# A minibinder against a Dabb family protein

The target is a Dabb family protein from Candidatus Egerieicola.

Target sequence: MVQHFLLWRFTDEIRAGDTAPYLEQIADSVATLSQIPQVLSAGIRPLLPGGEWDFLFCVTVQDITQIPVYQNHPLHQAHQKRCQDWLVKRTAFDVQVLDNE

Starting binder sequence: SSRRRVIRIIVREDDDDEPIVDFLRFVADQLQRLANKGGGPESLSAFYNAIYDYIRQNRDKFKSPGDRQTVLAIVQQILSAYFRANSSDEEEDQ

Structure prediction before any mutation:
Amino acid sequence: MVQHFLLWRFTDEIRAGDTAPYLEQIADSVATLSQIPQVLSAGIRPLLPGGEWDFLFCVTVQDITQIPVYQNHPLHQAHQKRCQDWLVKRTAFDVQVLDNE
Amino acid sequence: SSRRRVIRIIVREDDDDEPIVDFLRFVADQLQRLANKGGGPESLSAFYNAIYDYIRQNRDKFKSPGDRQTVLAIVQQILSAYFRANSSDEEEDQ
């Protein structure tokens, strides 16, 4: 199982105002990702104001090779297009749980 | 032989100096210790204490409450997945 994490930062204009409407729209958009066959779960967690990042995104897939498949799915591309103008930077990392045999 | 969990952190971006990367490497080491000790209440308490101590000792990199909450949110998400894979949910104790 692999957790694909992203940290996202809003534009300065959005950060200066009320971020709640944008977080709600992003959460609704992220919920559509669960229709992608490779997605086991997807969600966001809003973060406290004043830090570098505004929310944490996590999608769970079965293995690392499924991340490009998920990212190329039309539903992911639609989600990305809905949200991209609100966001200025990201960092991404994966956490993998492996069974040793 | 017994099954062992290995937790692996993969950074996809070229960002070697990112404080979050250093933190995640520390978390991976602490999760391995937790796995080796069987994940009981004392081991889990020691894990959280080590995480909090790391954040406190690195306050120059996690200055705001938001930056500290960010890294704790990541740890909570990782632990949730780790325990879901290893155990059934326990009923709430009194």

Every structure here is computed, and every binding outcome is inferred from those models rather than measured.

## 1. S64T/Q69Y/A73V

Binder loop residue Ser64 grazes target Gly50 and Gly51. In binder helix 3, Gln69 lies against target Leu47 and Leu48, hydrogen bonding to the latter's backbone, and Ala73 meets target Arg45. Should S64T/Q69Y/A73V be made, recognition is predicted to continue essentially unaltered.

Tyr69 trades the backbone bond for one to target Arg45, and Val73 adds contact with target Leu47, while binder Gln77 leaves target Cys58. Gains and losses may cancel. The starting design is retained.

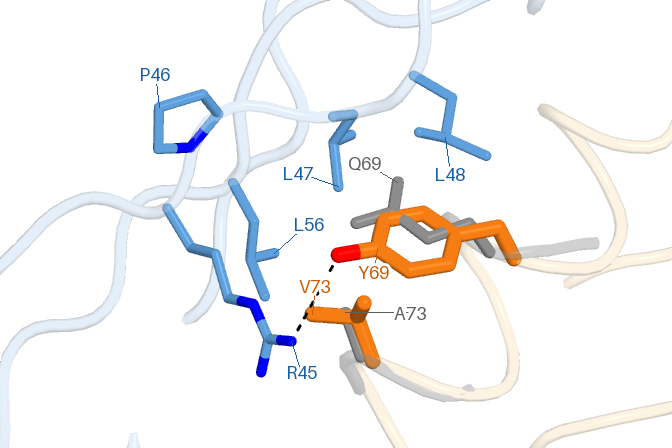
Q69Y and A73V near target Arg45, Leu47 and Leu48, with old side chains gray, new ones orange and target residues blue. Here and below, any dashes link polar atoms that lie close in one sampled model; only those that persist from model to model count as bonds in the text.

## 2. A81L

Ala81, in binder helix 3, scarcely reaches target Met1 and Gln3. Compared with the starting design, A81L produces tighter predicted binding.

Leucine settles against target Met1, Gln3, Val95 and Val97. It probably fills a largely nonpolar space that alanine leaves open, outweighing the hydrogen bonds lost at binder Gln69 and Gln77. A81L is carried forward.

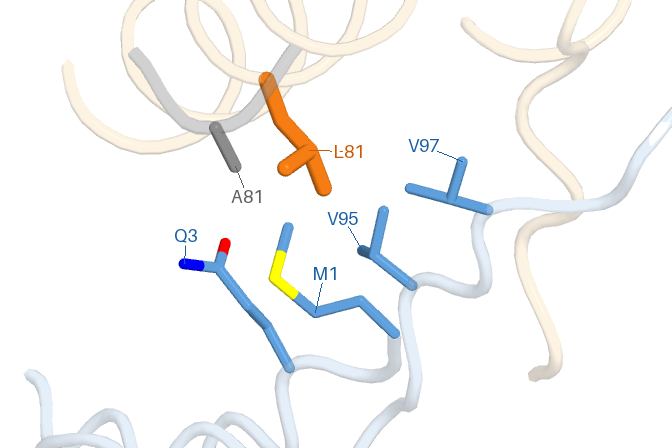
A81L among target Met1, Gln3, Val95 and Val97.

## 3. A85L

One helical turn along, binder Ala85 rests on target Val97. The modelled grip of the A85L mutant on the target loosens.

Leu85 keeps that contact and adds target Met1, but binder Ile7 parts from target Val97. The extra bulk may disturb neighbouring packing, although the contacts do not establish this. Alanine stays.

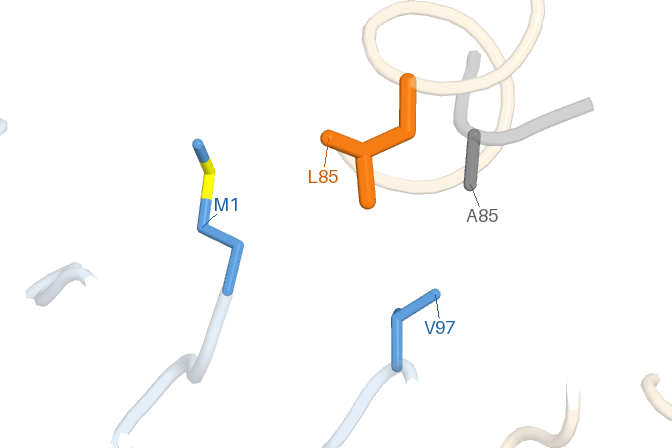
A85L beside target Met1 and Val97.

## 4. I9L/S64T/A73V

In the best design so far, three binder residues make only glancing contact: Ile9, in the strand, with target Asp94; Ser64 with target Gly50 and Gly51; and Ala73 with target Arg45. If we introduce I9L/S64T/A73V, we see tighter predicted binding.

Leu9 fits against target Phe93 and Val95, Thr64 against target Gly50, and Val73 against target Arg45. Binder Arg12 also gains a backbone hydrogen bond with target Ala92. Better nonpolar packing is a plausible cause, but no mutation is tested alone, so the credit belongs to the set. All three are carried forward.

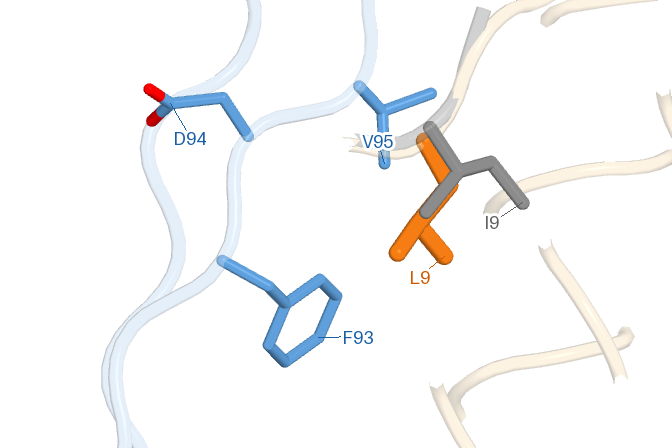
I9L beside target Phe93, Asp94 and Val95.

## 5. Q76E

Gln76, in binder helix 3, brushes target Arg45. Should Q76E be made, recognition is predicted to deteriorate sharply.

Glu76 forms a salt bridge with that arginine, while binder Leu9 loses target Val95 and binder Arg12 loses its backbone bond to target Ala92. The ion pair may fail to repay the cost of removing water from a carboxylate, though the contacts leave the size of the loss unexplained. Glutamine stays.

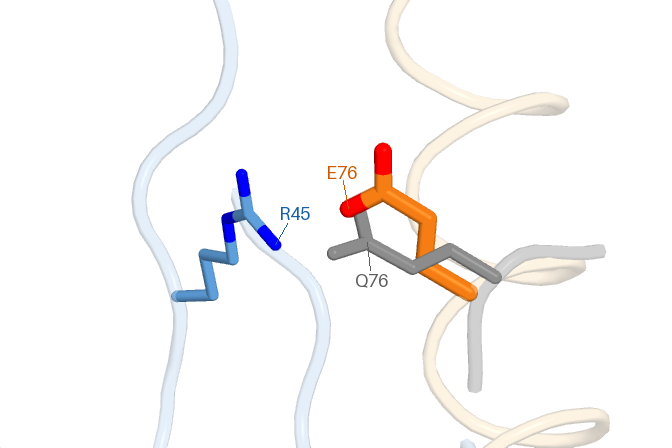
Q76E beside target Arg45.

## 6. S2R

Ser2, in the binder's amino-terminal loop, has no lasting contact with the target. Compared with the best design so far, S2R produces equivalent predicted binding.

Arg2 only skims target Asn100 and Glu101. Both chain ends may be too mobile to hold a useful ion pair. The mutation is not kept.

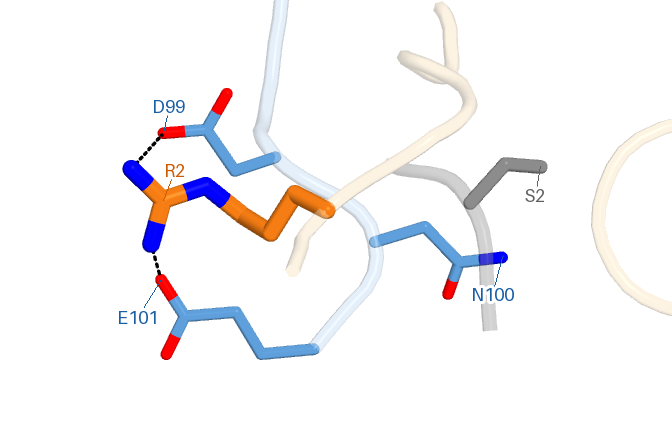
S2R near target Asp99, Asn100 and Glu101, with the old binder superimposed on the new pose.

## 7. V11I

Val11, in the binder strand, lightly touches target Ala92 and Phe93. The computed grip of the V11I mutant neither tightens nor loosens.

Isoleucine touches them just as lightly, so its added carbon probably buries little surface. Binder Glu13 loses its contacts with target Thr91 and Ala92 at no evident cost. Valine stays.

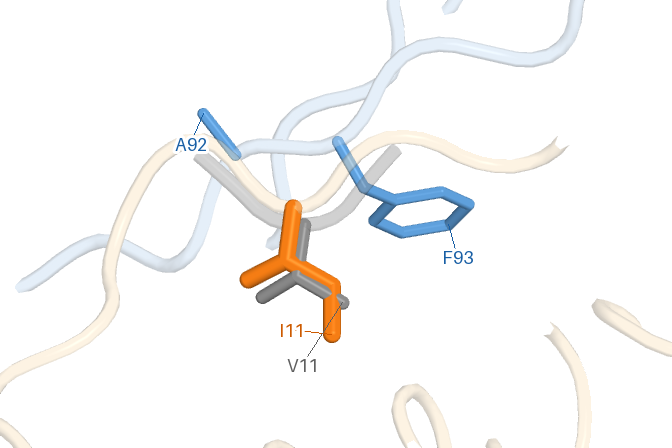
V11I beside target Ala92 and Phe93.

## 8. Q69N/Q76E/Q77E

Along binder helix 3, Gln69 contacts target Leu47 and Leu48, Gln76 grazes target Arg45, and Gln77 lies on target Phe5. If we introduce Q69N/Q76E/Q77E, we see much looser predicted binding.

The shorter Asn69 keeps the hydrogen bond to the backbone of target Leu48 but loses target Leu47. Both glutamates form salt bridges with target Arg45, and Glu77 still meets target Phe5. Elsewhere, binder Arg12 again loses its backbone bond. Q76E is very damaging alone and could account for the result, leaving the other mutations' effects uncertain. None is kept.

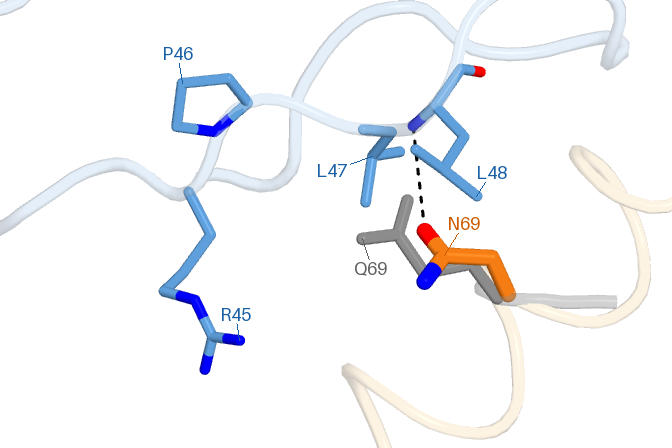
Q69N near target Arg45, Pro46, Leu47 and Leu48.

## 9. S2R/R8L/Q76E

Arg8, in the binder strand, pairs backbones with target Gln96 and leans on target Leu98. Binder Ser2 has no steady partner, and binder Gln76 just reaches target Arg45. Should S2R/R8L/Q76E be made, recognition is expected to deteriorate greatly.

Leu8 preserves both contacts, Arg2 stays unengaged, and Glu76 again pairs with target Arg45. Q76E is the likeliest cause. Binder Arg12 keeps its backbone bond this time, so losing that bond cannot be the general explanation. The mutant is set aside.

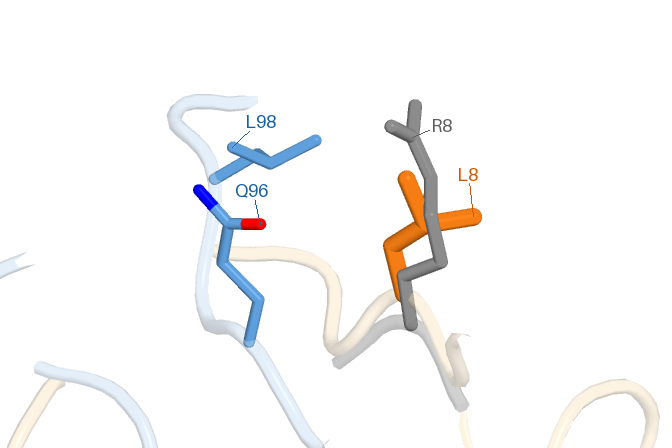
R8L beside target Gln96 and Leu98.

## 10. I10T

Ile10, in the binder strand, shares a backbone hydrogen bond with target Asp94 and rests against target Gln96. Relative to the best design so far, I10T produces comparable predicted binding.

Threonine gives up the packing but keeps the bond, suggesting that the main chain matters most here. Isoleucine stays.

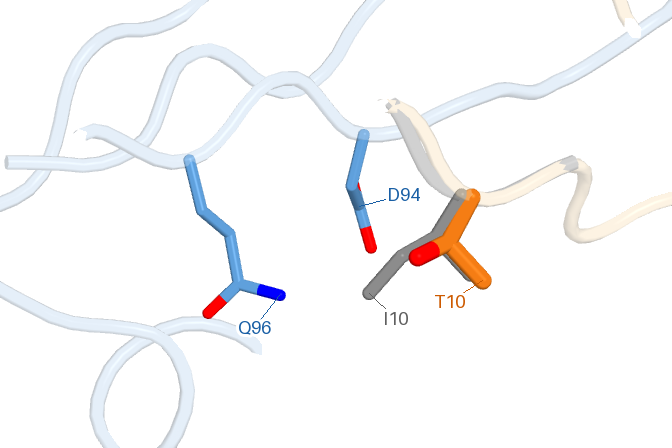
I10T beside target Asp94 and Gln96.

## 11. I10T/R12D/Q69N

Binder loop residue Arg12 bonds to the backbone of target Ala92, contacts target Phe93 and forms a salt bridge with target Asp94. Binder Ile10 meets target Asp94 and Gln96, and binder Gln69 meets target Leu47 and Leu48. The modelled grip of the I10T/R12D/Q69N mutant neither tightens nor loosens.

Asp12 places a like charge near target Asp94, yet both it and Thr10 keep their backbone bonds. Asn69 retains only packing against target Leu48, while binder Thr64 gains a hydrogen bond to the backbone of target Gly50. The salt bridge appears dispensable, although compensation is possible. None of the mutations is kept.

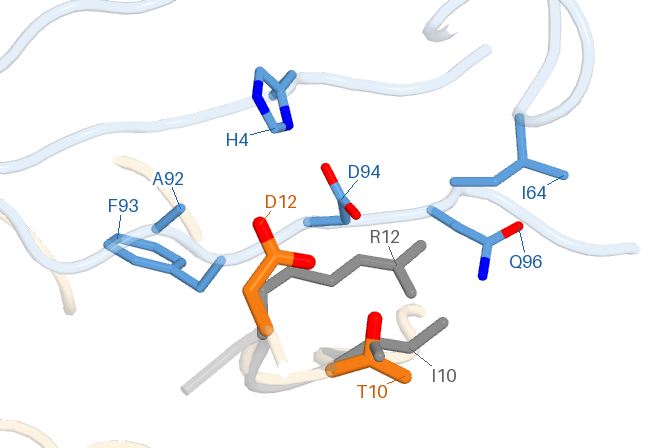
R12D and I10T near target Ala92, Phe93, Asp94 and Gln96.

## 12. R5N

Arg5, in the binder strand, lies against target Val97 and forms a salt bridge with target Asp99. If we introduce R5N, predicted binding holds steady.

Asparagine keeps the valine contact without the ion pair. Competition from water may make that bridge worth little. Arginine stays.

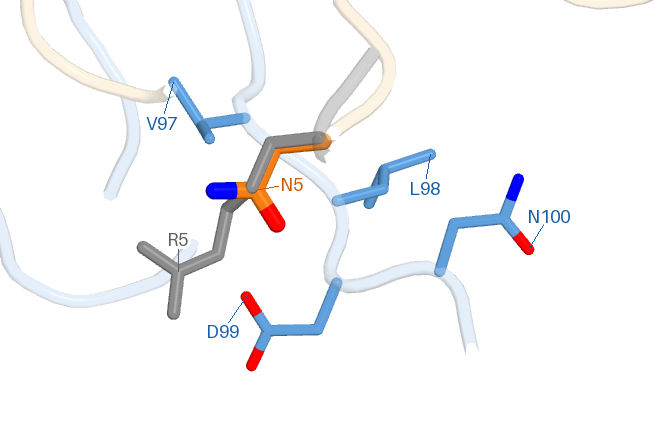
R5N near target Val97, Leu98, Asp99 and Asn100.

## 13. R4I

Binder loop residue Arg4 makes a main-chain hydrogen bond with target Asn100. Should R4I be made, recognition is predicted to continue much as before.

Ile4 makes the same bond, which probably explains why so different a side chain is tolerated. The mutation is not kept.

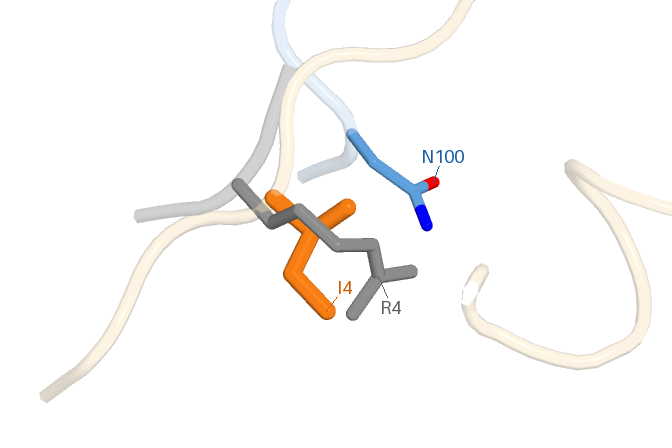
R4I beside target Asn100.

## 14. I7V/P65I/L81I

Ile7, in the binder strand, contacts target Val97. In binder helix 3, Pro65 grazes target Leu48, and Leu81 sits against target Met1, Gln3 and Val97. Compared with the best design so far, I7V/P65I/L81I produces equivalent predicted binding.

Val7 and Ile65 make only faint contact, while Ile81 keeps target Gln3 and shifts toward target Phe5 and Val95. This patch seems to accept either shape of large aliphatic side chain, though the mutations could offset one another. The mutant is set aside.

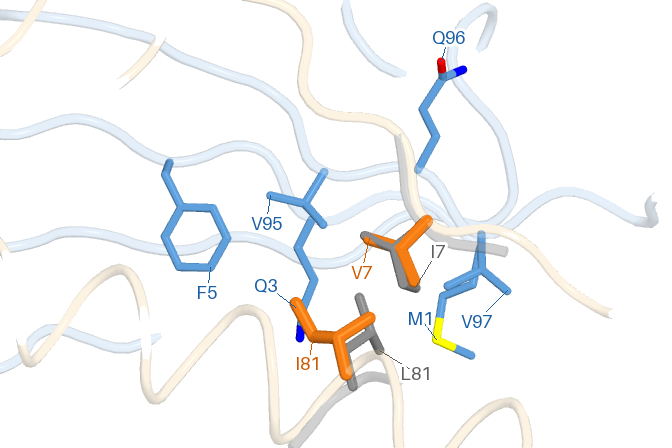
L81I and I7V near target Met1, Gln3, Phe5, Val95 and Val97.

## 15. R12K

Binder Arg12 lies along target Ala92, Phe93 and Asp94, with a backbone bond to the first and a salt bridge to the last. The computed grip of the R12K mutant stays about the same.

Lysine, also long and positively charged, reproduces these interactions and appears to be a close substitute. Arginine stays.

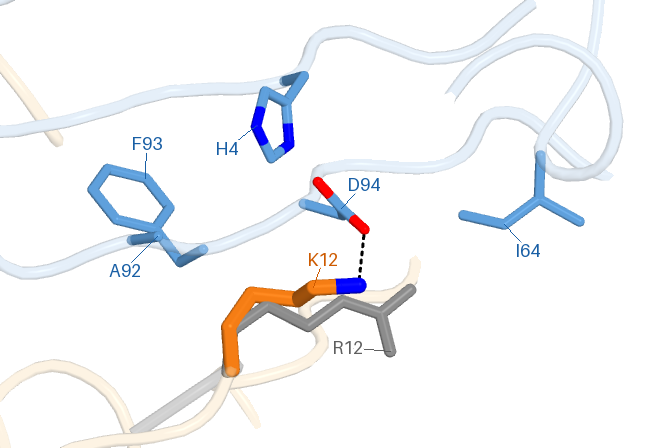
R12K near target Ala92, Phe93 and Asp94.

## 16. T64Y

Binder loop residue Thr64 rests on target Gly50. If we introduce T64Y, we see steady predicted binding.

Tyrosine only skims that glycine. The target loop probably offers no pocket for a ring, and close contact here seems to matter little. Threonine stays.

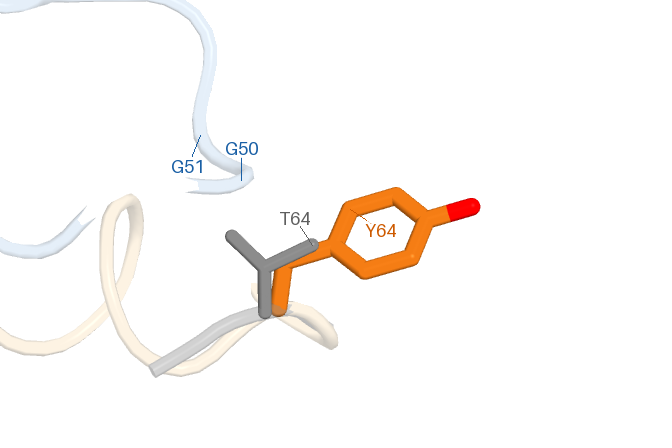
T64Y beside target Gly50 and Gly51.

## What the target wants from a binder

The best design overall is mutant 4, which carries I9L/S64T/A73V/A81L and is predicted to bind far better than the starting design, with a confidently modelled interface.

Final binder sequence: SSRRRVIRLIVREDDDDEPIVDFLRFVADQLQRLANKGGGPESLSAFYNAIYDYIRQNRDKFKTPGDRQTVLVIVQQILSLYFRANSSDEEEDQ

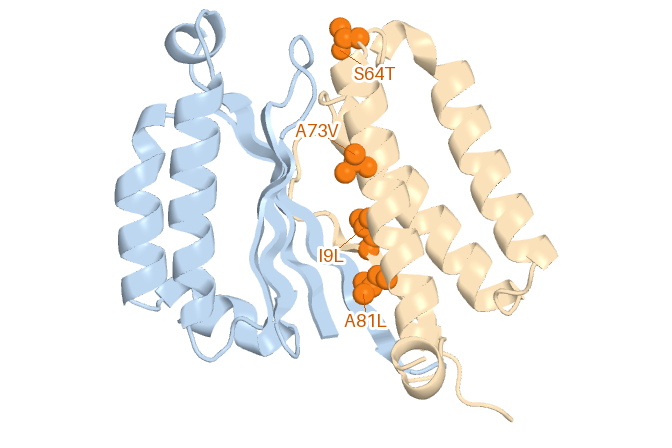
The final complex, with the target pale blue, the binder pale orange and side chains that differ from the start shown as orange spheres.

The predictions favor a binder strand that pairs with the target's own, using backbone hydrogen bonds from binder positions 4, 6, 8, 10 and 12 to target Asn100, Leu98, Gln96, Asp94 and Ala92. Side chains at binder positions 4, 5, 10 and 12 tolerate the changes tried, even when salt bridges are lost.

They also favor nonpolar packing across the target's strands. The clearest case is a large aliphatic residue at binder position 81, near target Met1, Gln3, Val95 and Val97. Binder Leu9, facing target Phe93 and Val95, is favored together with Thr64 and Val73. Binder Ile20, Leu24, Thr70, Ile74 and Ile78 complete this surface but are untested.

The predictions disfavor enlarging binder Ala85 to leucine and, most strongly, placing glutamate at binder position 76. Every mutant carrying that glutamate fares far worse despite its salt bridge to target Arg45, so neutral glutamine is the favored choice there.